# Designing a minibinder for a Pedobacter africanus histidine phosphatase

The target is a histidine phosphatase superfamily (Branch 1) protein from Pedobacter africanus.

Target sequence: MKKLVILLSLTFIFTQLAVAQKTEIWIVRHAEKDNSDPKNTNPDLSAEGQKRAQKLLDYMADIKLDKAFSTPYKRTRQTLTPLVKAKGIELVDYNDVAQLAKQIRKDYSGKKVIIAGHSNTILEIVEAFGIARPVAAIAEKEFNNIFHIILEADLMGLDMNTYGD

Starting binder: MKIKDLSPKERTKIMEEALEPFKEMRKLLKENGATKEDFKEFKEFVEEYGKNVNLEEYGYLEYGVREDE

Structure prediction before any mutation:
Amino acid sequence: MKKLVILLSLTFIFTQLAVAQKTEIWIVRHAEKDNSDPKNTNPDLSAEGQKRAQKLLDYMADIKLDKAFSTPYKRTRQTLTPLVKAKGIELVDYNDVAQLAKQIRKDYSGKKVIIAGHSNTILEIVEAFGIARPVAAIAEKEFNNIFHIILEADLMGLDMNTYGD
Amino acid sequence: MKIKDLSPKERTKIMEEALEPFKEMRKLLKENGATKEDFKEFKEFVEEYGKNVNLEEYGYLEYGVREDE
């Protein structure tokens, strides 16, 4: 009887802590790529893109990130590189948006993560968390959007901003 | 001061404060024996009302409730 009461009390306390947990996801498109060689299908960031990656670090300077996710392309990885290096966090590859969203909800509950993707897929990532896309599309030359999602139990918030001017 | 000029930390705090009334409503629904239909109505309220708190000076904010299955 006493052990059961203690176990039920610990279960109740753990349940209350889980309900209080908040997961935060930042989502960006890759920065500007080098377009000088149209045959290169996996180019590095341009000089402008490298400056944008630094601006992303500057914007995120006060956020204690736990993990970063990137598609397996140079442009997406390099967009996050200044940030992951400065924060001392791991950069992990992803290939599937739906599986990424499931992984974050399951394995990164209560954590703060950032995701780099592509103009078409960053809105799919927002939708994969269960939030309607805030805009119909991202314009070809639009590299400065940052989406911020808060998940708390079944409640969700989305903030859309720009960084870096 | 405009929301676009706020740091990510400050923007997080605004979002957290906006979520608090919805958390209290959900708690009250649970404590008063709300049905599954009541929670469906709550979800619809959060999604509709949450979009309407997106003021010009605060930028784009949206709120929702996770769809289960």

All structures and binding changes here are computed from predicted interfaces, not measured.

## The binder's strand and first helix

Problem: The first candidate mutates the binder from R to Y at position 26, Y to N at 60 and Y to F at 63. R26 forms a salt bridge with target D154, Y60 contacts target P134, L158 and M160, and Y63 rests on target G157. Is predicted binding stronger or weaker?

Solution: Neither, so the start remains the running best. The pose shifts, Y26 hydrogen-bonds to D154, N60 keeps a backbone bond to M160, and F63 still covers G157. Gains and losses may cancel.

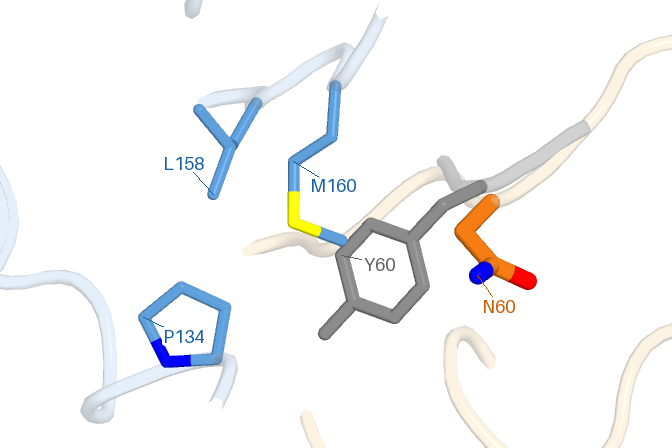
Y to N at 60 near target P134, L158 and M160, with the old side chain gray, the new orange and target residues blue. Here and below, any dashes link polar atoms that lie close in one sampled model; only those that persist from model to model count as bonds in the text.

Problem: Binder L19 grazes target I150, L155 and M156, while binder L61 lies against target D159. Do L to V at 19 and L to I at 61 improve modelled binding?

Solution: No, they are a large regression, with no reliable pose. Either beta-branched replacement could be responsible; valine, for one, generally suits helices less than leucine.

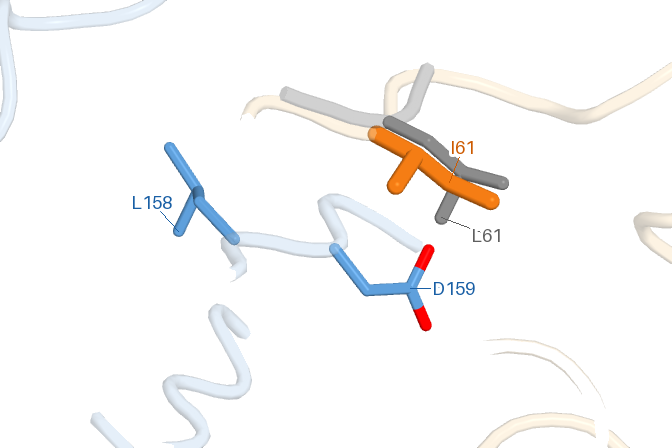
L to I at 61 beside target L158 and D159.

Problem: Binder I14 has no steady target contact, while binder Y60 touches target P134, L158 and M160. Would I to L at 14 and Y to F at 60 make predicted binding worse or better?

Solution: Much worse. No dependable pose emerges, leaving no contacts to explain why such conservative mutations fare badly.

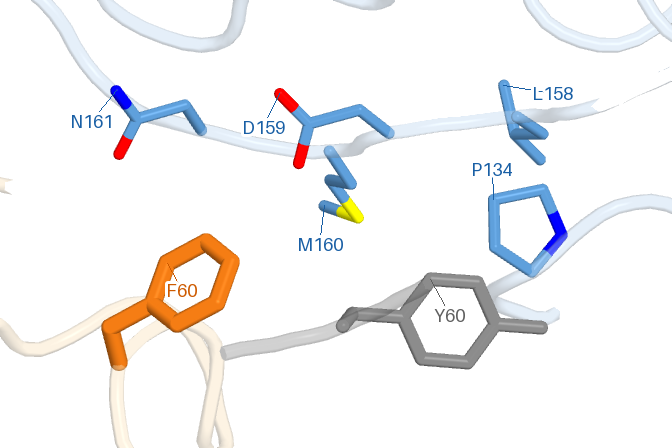
Y to F at 60 near target P134, L158 and M160.

Problem: Next come E to K at 20, L to E at 28 and Y to F at 63. Only Y63 steadily touches the target, at G157. Does this candidate retain less predicted affinity than the running best?

Solution: No, it holds more and becomes the running best. F63 stays on G157, and binder M15 replaces T12 against target H148. K20 and E28 make no steady contact, so the interface offers little explanation.

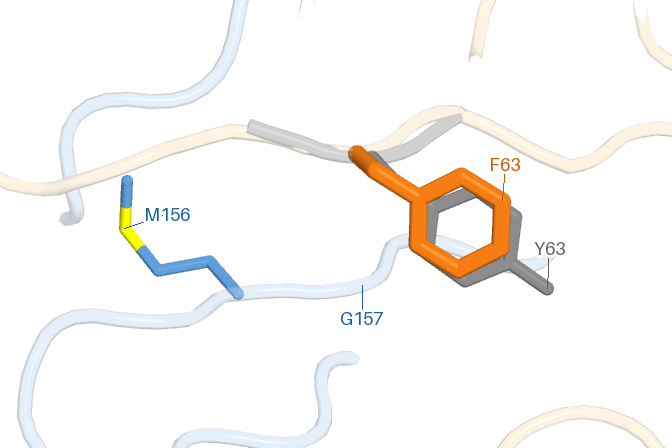
Y to F at 63 beside target M156 and G157.

Problem: Binder K13 lacks a steady partner, and binder L61 leans on target D159. True or false: K to F at 13 with L to A at 61 strengthens computed binding.

Solution: False; it is essentially unchanged, and neither mutation is kept. F13 finds no partner and A61 only brushes target L158, suggesting that bulk at 61 is not essential.

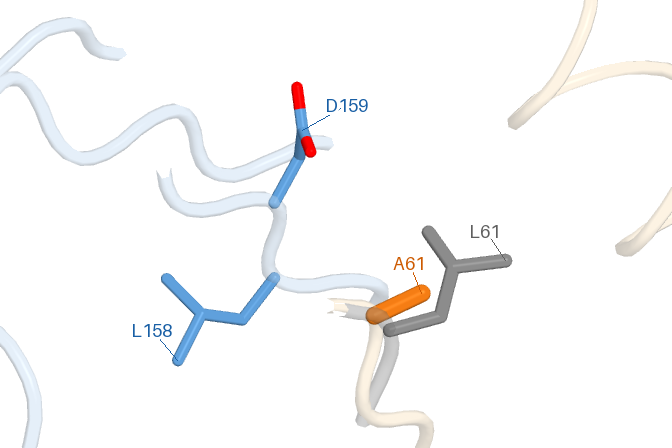
L to A at 61 beside target L158 and D159.

## Around target R105, D154 and D159

Problem: Binder F22 sits on target L155. Binder R66 touches target R105, a like charge, plus D154 and M156. With F to M at 22 and R to L at 66, is predicted binding stronger or weaker?

Solution: Weaker. M22 hardly reaches L155, and L66 keeps only D154, including their backbone hydrogen bond. Lost packing may outweigh relief from charge repulsion.

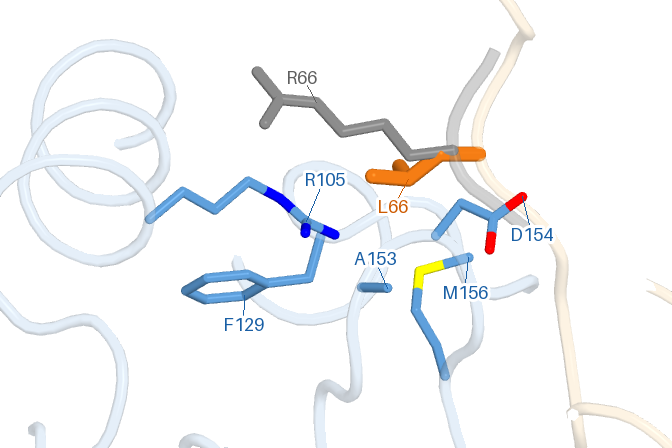
R to L at 66 near target R105, D154 and M156.

Problem: Binder P21 makes no steady target contact, and binder L61 still meets target D159. Do P to V at 21 and L to F at 61 improve modelled binding?

Solution: Yes, and both join the running best. F61 lies against D159, and binder R11, T12 and L19 gain packing on target D159, H148 and L155 respectively, though P8 and K9 lose contacts. Removing proline may steady the helix, but the ring could also contribute.

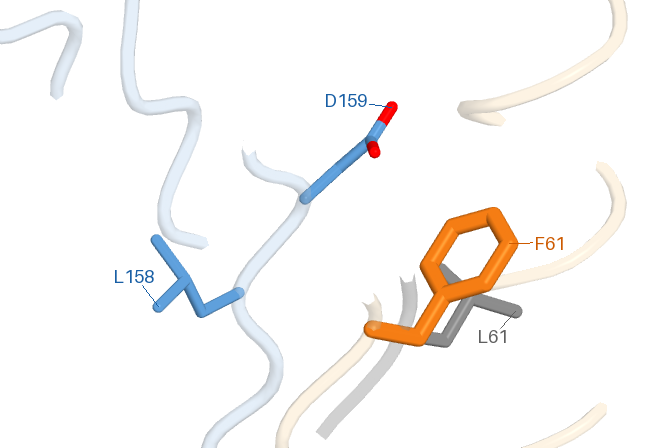
L to F at 61 beside target L158 and D159.

Problem: Binder K23 pairs with target E152, F42 skims target L155, and R66 touches target R105, D154 and M156. Would K to W at 23, F to M at 42 and R to W at 66 worsen or improve predicted binding?

Solution: They worsen it greatly, leaving no trustworthy pose. Losing the E152 salt bridge and fitting two bulky rings are both plausible costs.

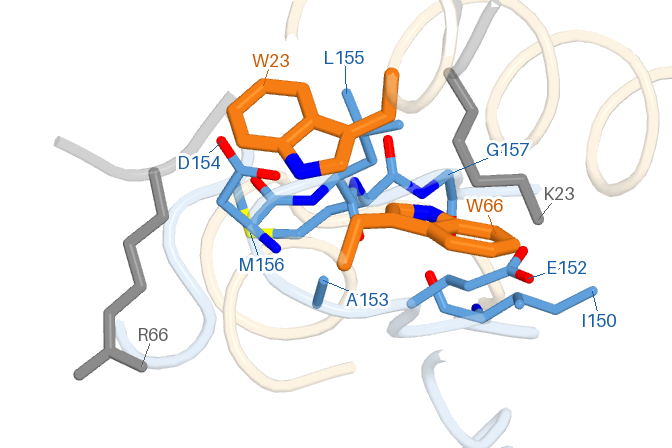
K to W at 23 and R to W at 66 near target E152, D154 and M156.

Problem: Binder Y58 has no steady target contact, and binder R66 remains near the positive target R105. With Y to G at 58 and R to E at 66, is predicted affinity lower than the running best's?

Solution: No, it is higher, and both mutations carry forward. E66 forms a salt bridge with R105, and binder F42 settles onto target L155. Attraction replacing repulsion may help, though G58's share is unknown.

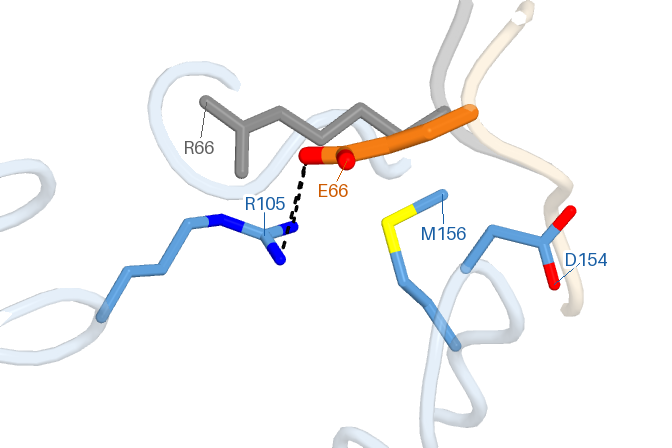
R to E at 66 near target R105, D154 and M156.

## Along the target's 155–161 strand

Problem: Binder R11 forms a salt bridge with target D159, E16 forms one with target K22, and L19 nestles against target I150, L155 and M156. True or false: R to K at 11, E to M at 16 and L to W at 19 strengthen computed binding.

Solution: False; it weakens sharply, with no credible pose. Methionine cannot keep the K22 salt bridge, and tryptophan may crowd the hydrophobic patch.

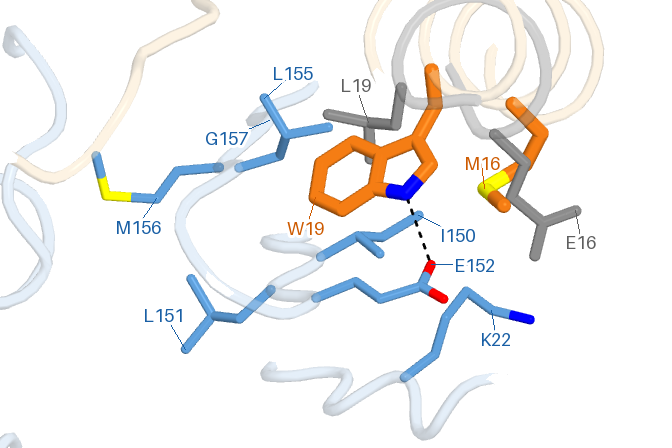
E to M at 16 and L to W at 19 near target K22, I150 and L155.

Problem: Binder G64 shares a backbone hydrogen bond with target M156, and binder V65 contacts target L155. After G to L at 64 and V to R at 65, is predicted binding stronger or weaker?

Solution: Far weaker. The pose moves, L64 meets target D154 and L155 but loses the backbone bond, and R65 touches M156. A side chain at 64 may disrupt strand pairing.

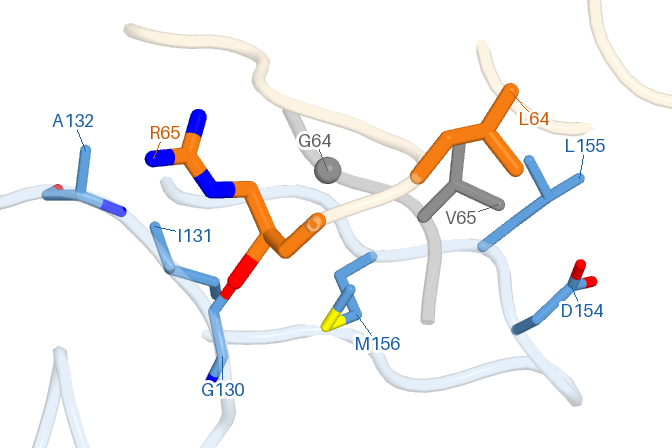
G to L at 64 and V to R at 65 near target D154, L155 and M156.

Problem: Binder V65 rests on target L155, and E66 pairs with target R105. Do V to I at 65 and E to K at 66 improve modelled binding?

Solution: No, it is about level, and neither is adopted. I65 adds contact with target D154, while K66 puts like charge near R105 but keeps its backbone bond to D154. Either the extra packing compensates or the salt bridge matters little.

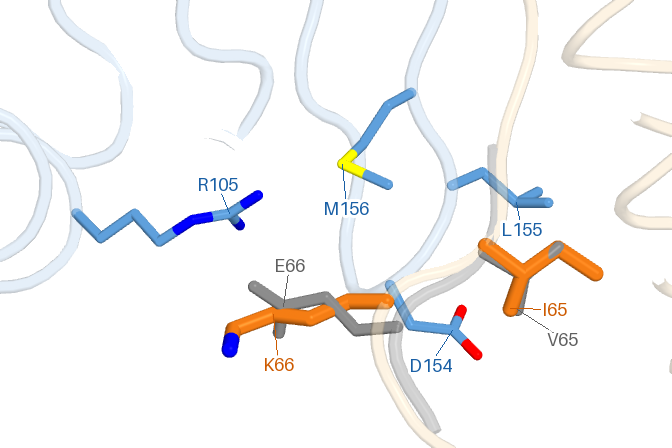
V to I at 65 and E to K at 66 near target R105, D154 and L155.

Problem: Binder F45, in the second helix, has no steady target contact, while F63 covers target G157. Would F to Y at 45 and F to R at 63 make predicted binding worse or better?

Solution: Much worse, without a reliable pose. Arginine may substitute poorly for a flat ring over glycine, or Y45 may disturb the binder's fold.

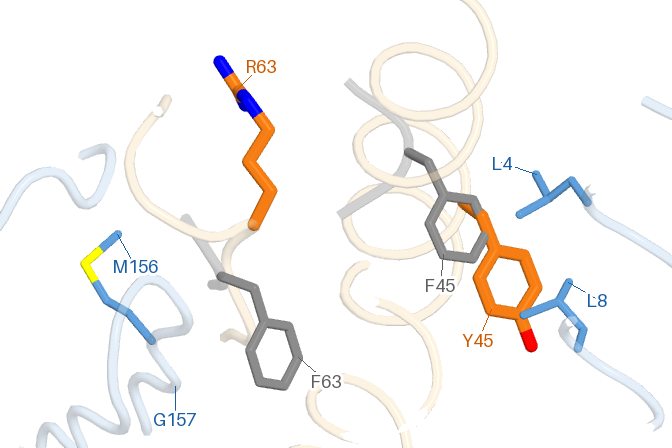
F to Y at 45 and F to R at 63, with target M156 and G157.

Problem: Besides pairing with target D159, binder R11 touches target N161 and hydrogen-bonds to target M160's backbone. Binder K20 has no steady partner. Do R to M at 11 and K to Y at 20 leave less predicted affinity than the running best has?

Solution: Yes, far less. M11 merely packs against D159, and Y20 makes no steady contact. Losing arginine's polar network is the likely cause.

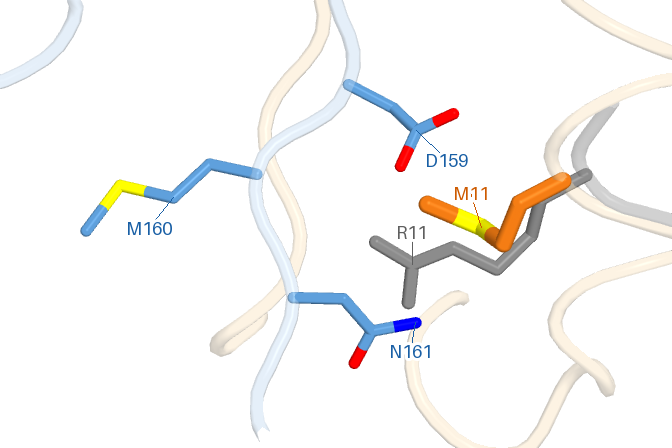
R to M at 11 beside target D159, M160 and N161.

## The ends of the binder's strand

Problem: Binder K20 still lacks a partner, while E66 engages target R105 and D154. True or false: K to R at 20 with E to D at 66 strengthens computed binding.

Solution: False; it stays about equal, and the running best stands. D66 keeps both partners and adds target M156, while R20 finds none. Either acid apparently reaches R105.

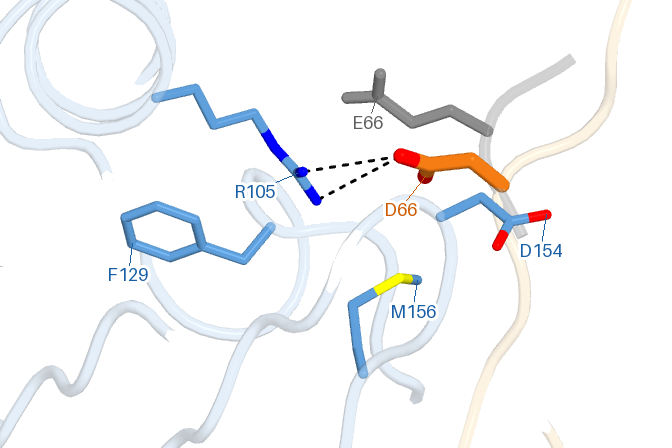
E to D at 66 near target R105, D154 and M156.

Problem: Binder Y60 now touches only target M160, and binder E62 lies against target P134 and L158. With Y to N at 60 and E to V at 62, is predicted binding stronger or weaker?

Solution: Stronger, and both are kept. N60 adds a hydrogen bond to M160's backbone, while V62 contacts target I131 and L158 and retains the backbone bond to L158. Valine suits strands and hydrophobic neighbours, but neither mutation is tested alone.

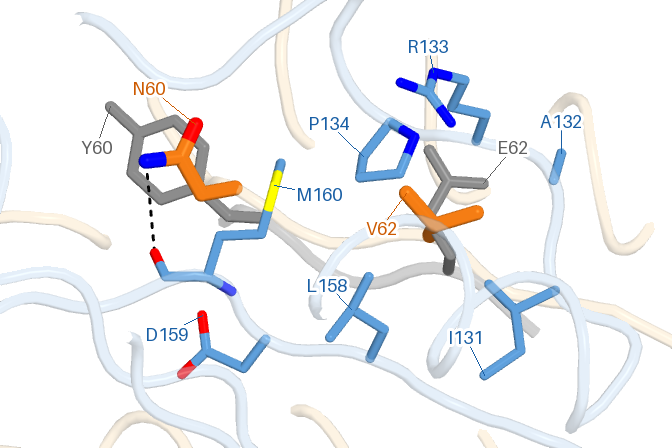
Y to N at 60 and E to V at 62 near target I131, L158 and M160.

## What this target wants

That last candidate is the overall best, with a confidently modelled interface and far better predicted binding than the start.

Final binder: MKIKDLSPKERTKIMEEALKVFKEMRKELKENGATKEDFKEFKEFVEEYGKNVNLEEGGNFVFGVEEDE

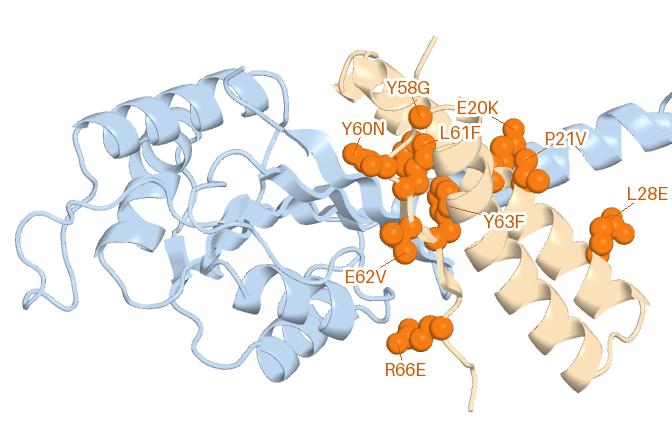
The final complex, with the target pale blue, the binder pale orange and mutated side chains as orange spheres.

The predictions favor a binder strand whose positions 60, 62, 64 and 66 pair through the backbone with target M160, L158, M156 and D154. The best design uses asparagine at 60, phenylalanine at 61 and 63, valine at 62 and 65, and glycine at 64. An acid at 66 complements target R105, although lysine is tolerated alongside I65.

On the binder's helices, the predictions favor hydrophobic M15, L19, F22 and F42 over the patch around target I150 and L155. Charged binder residues R11, E16, K23 and R26 pair with target D159, K22, E152 and D154 respectively.

Because mutations come in groups, individual blame is uncertain. Still, the predictions argue against replacing binder R11, resizing L19, adding bulk at 64, or placing arginine at 63 or tryptophan at 23 and 66.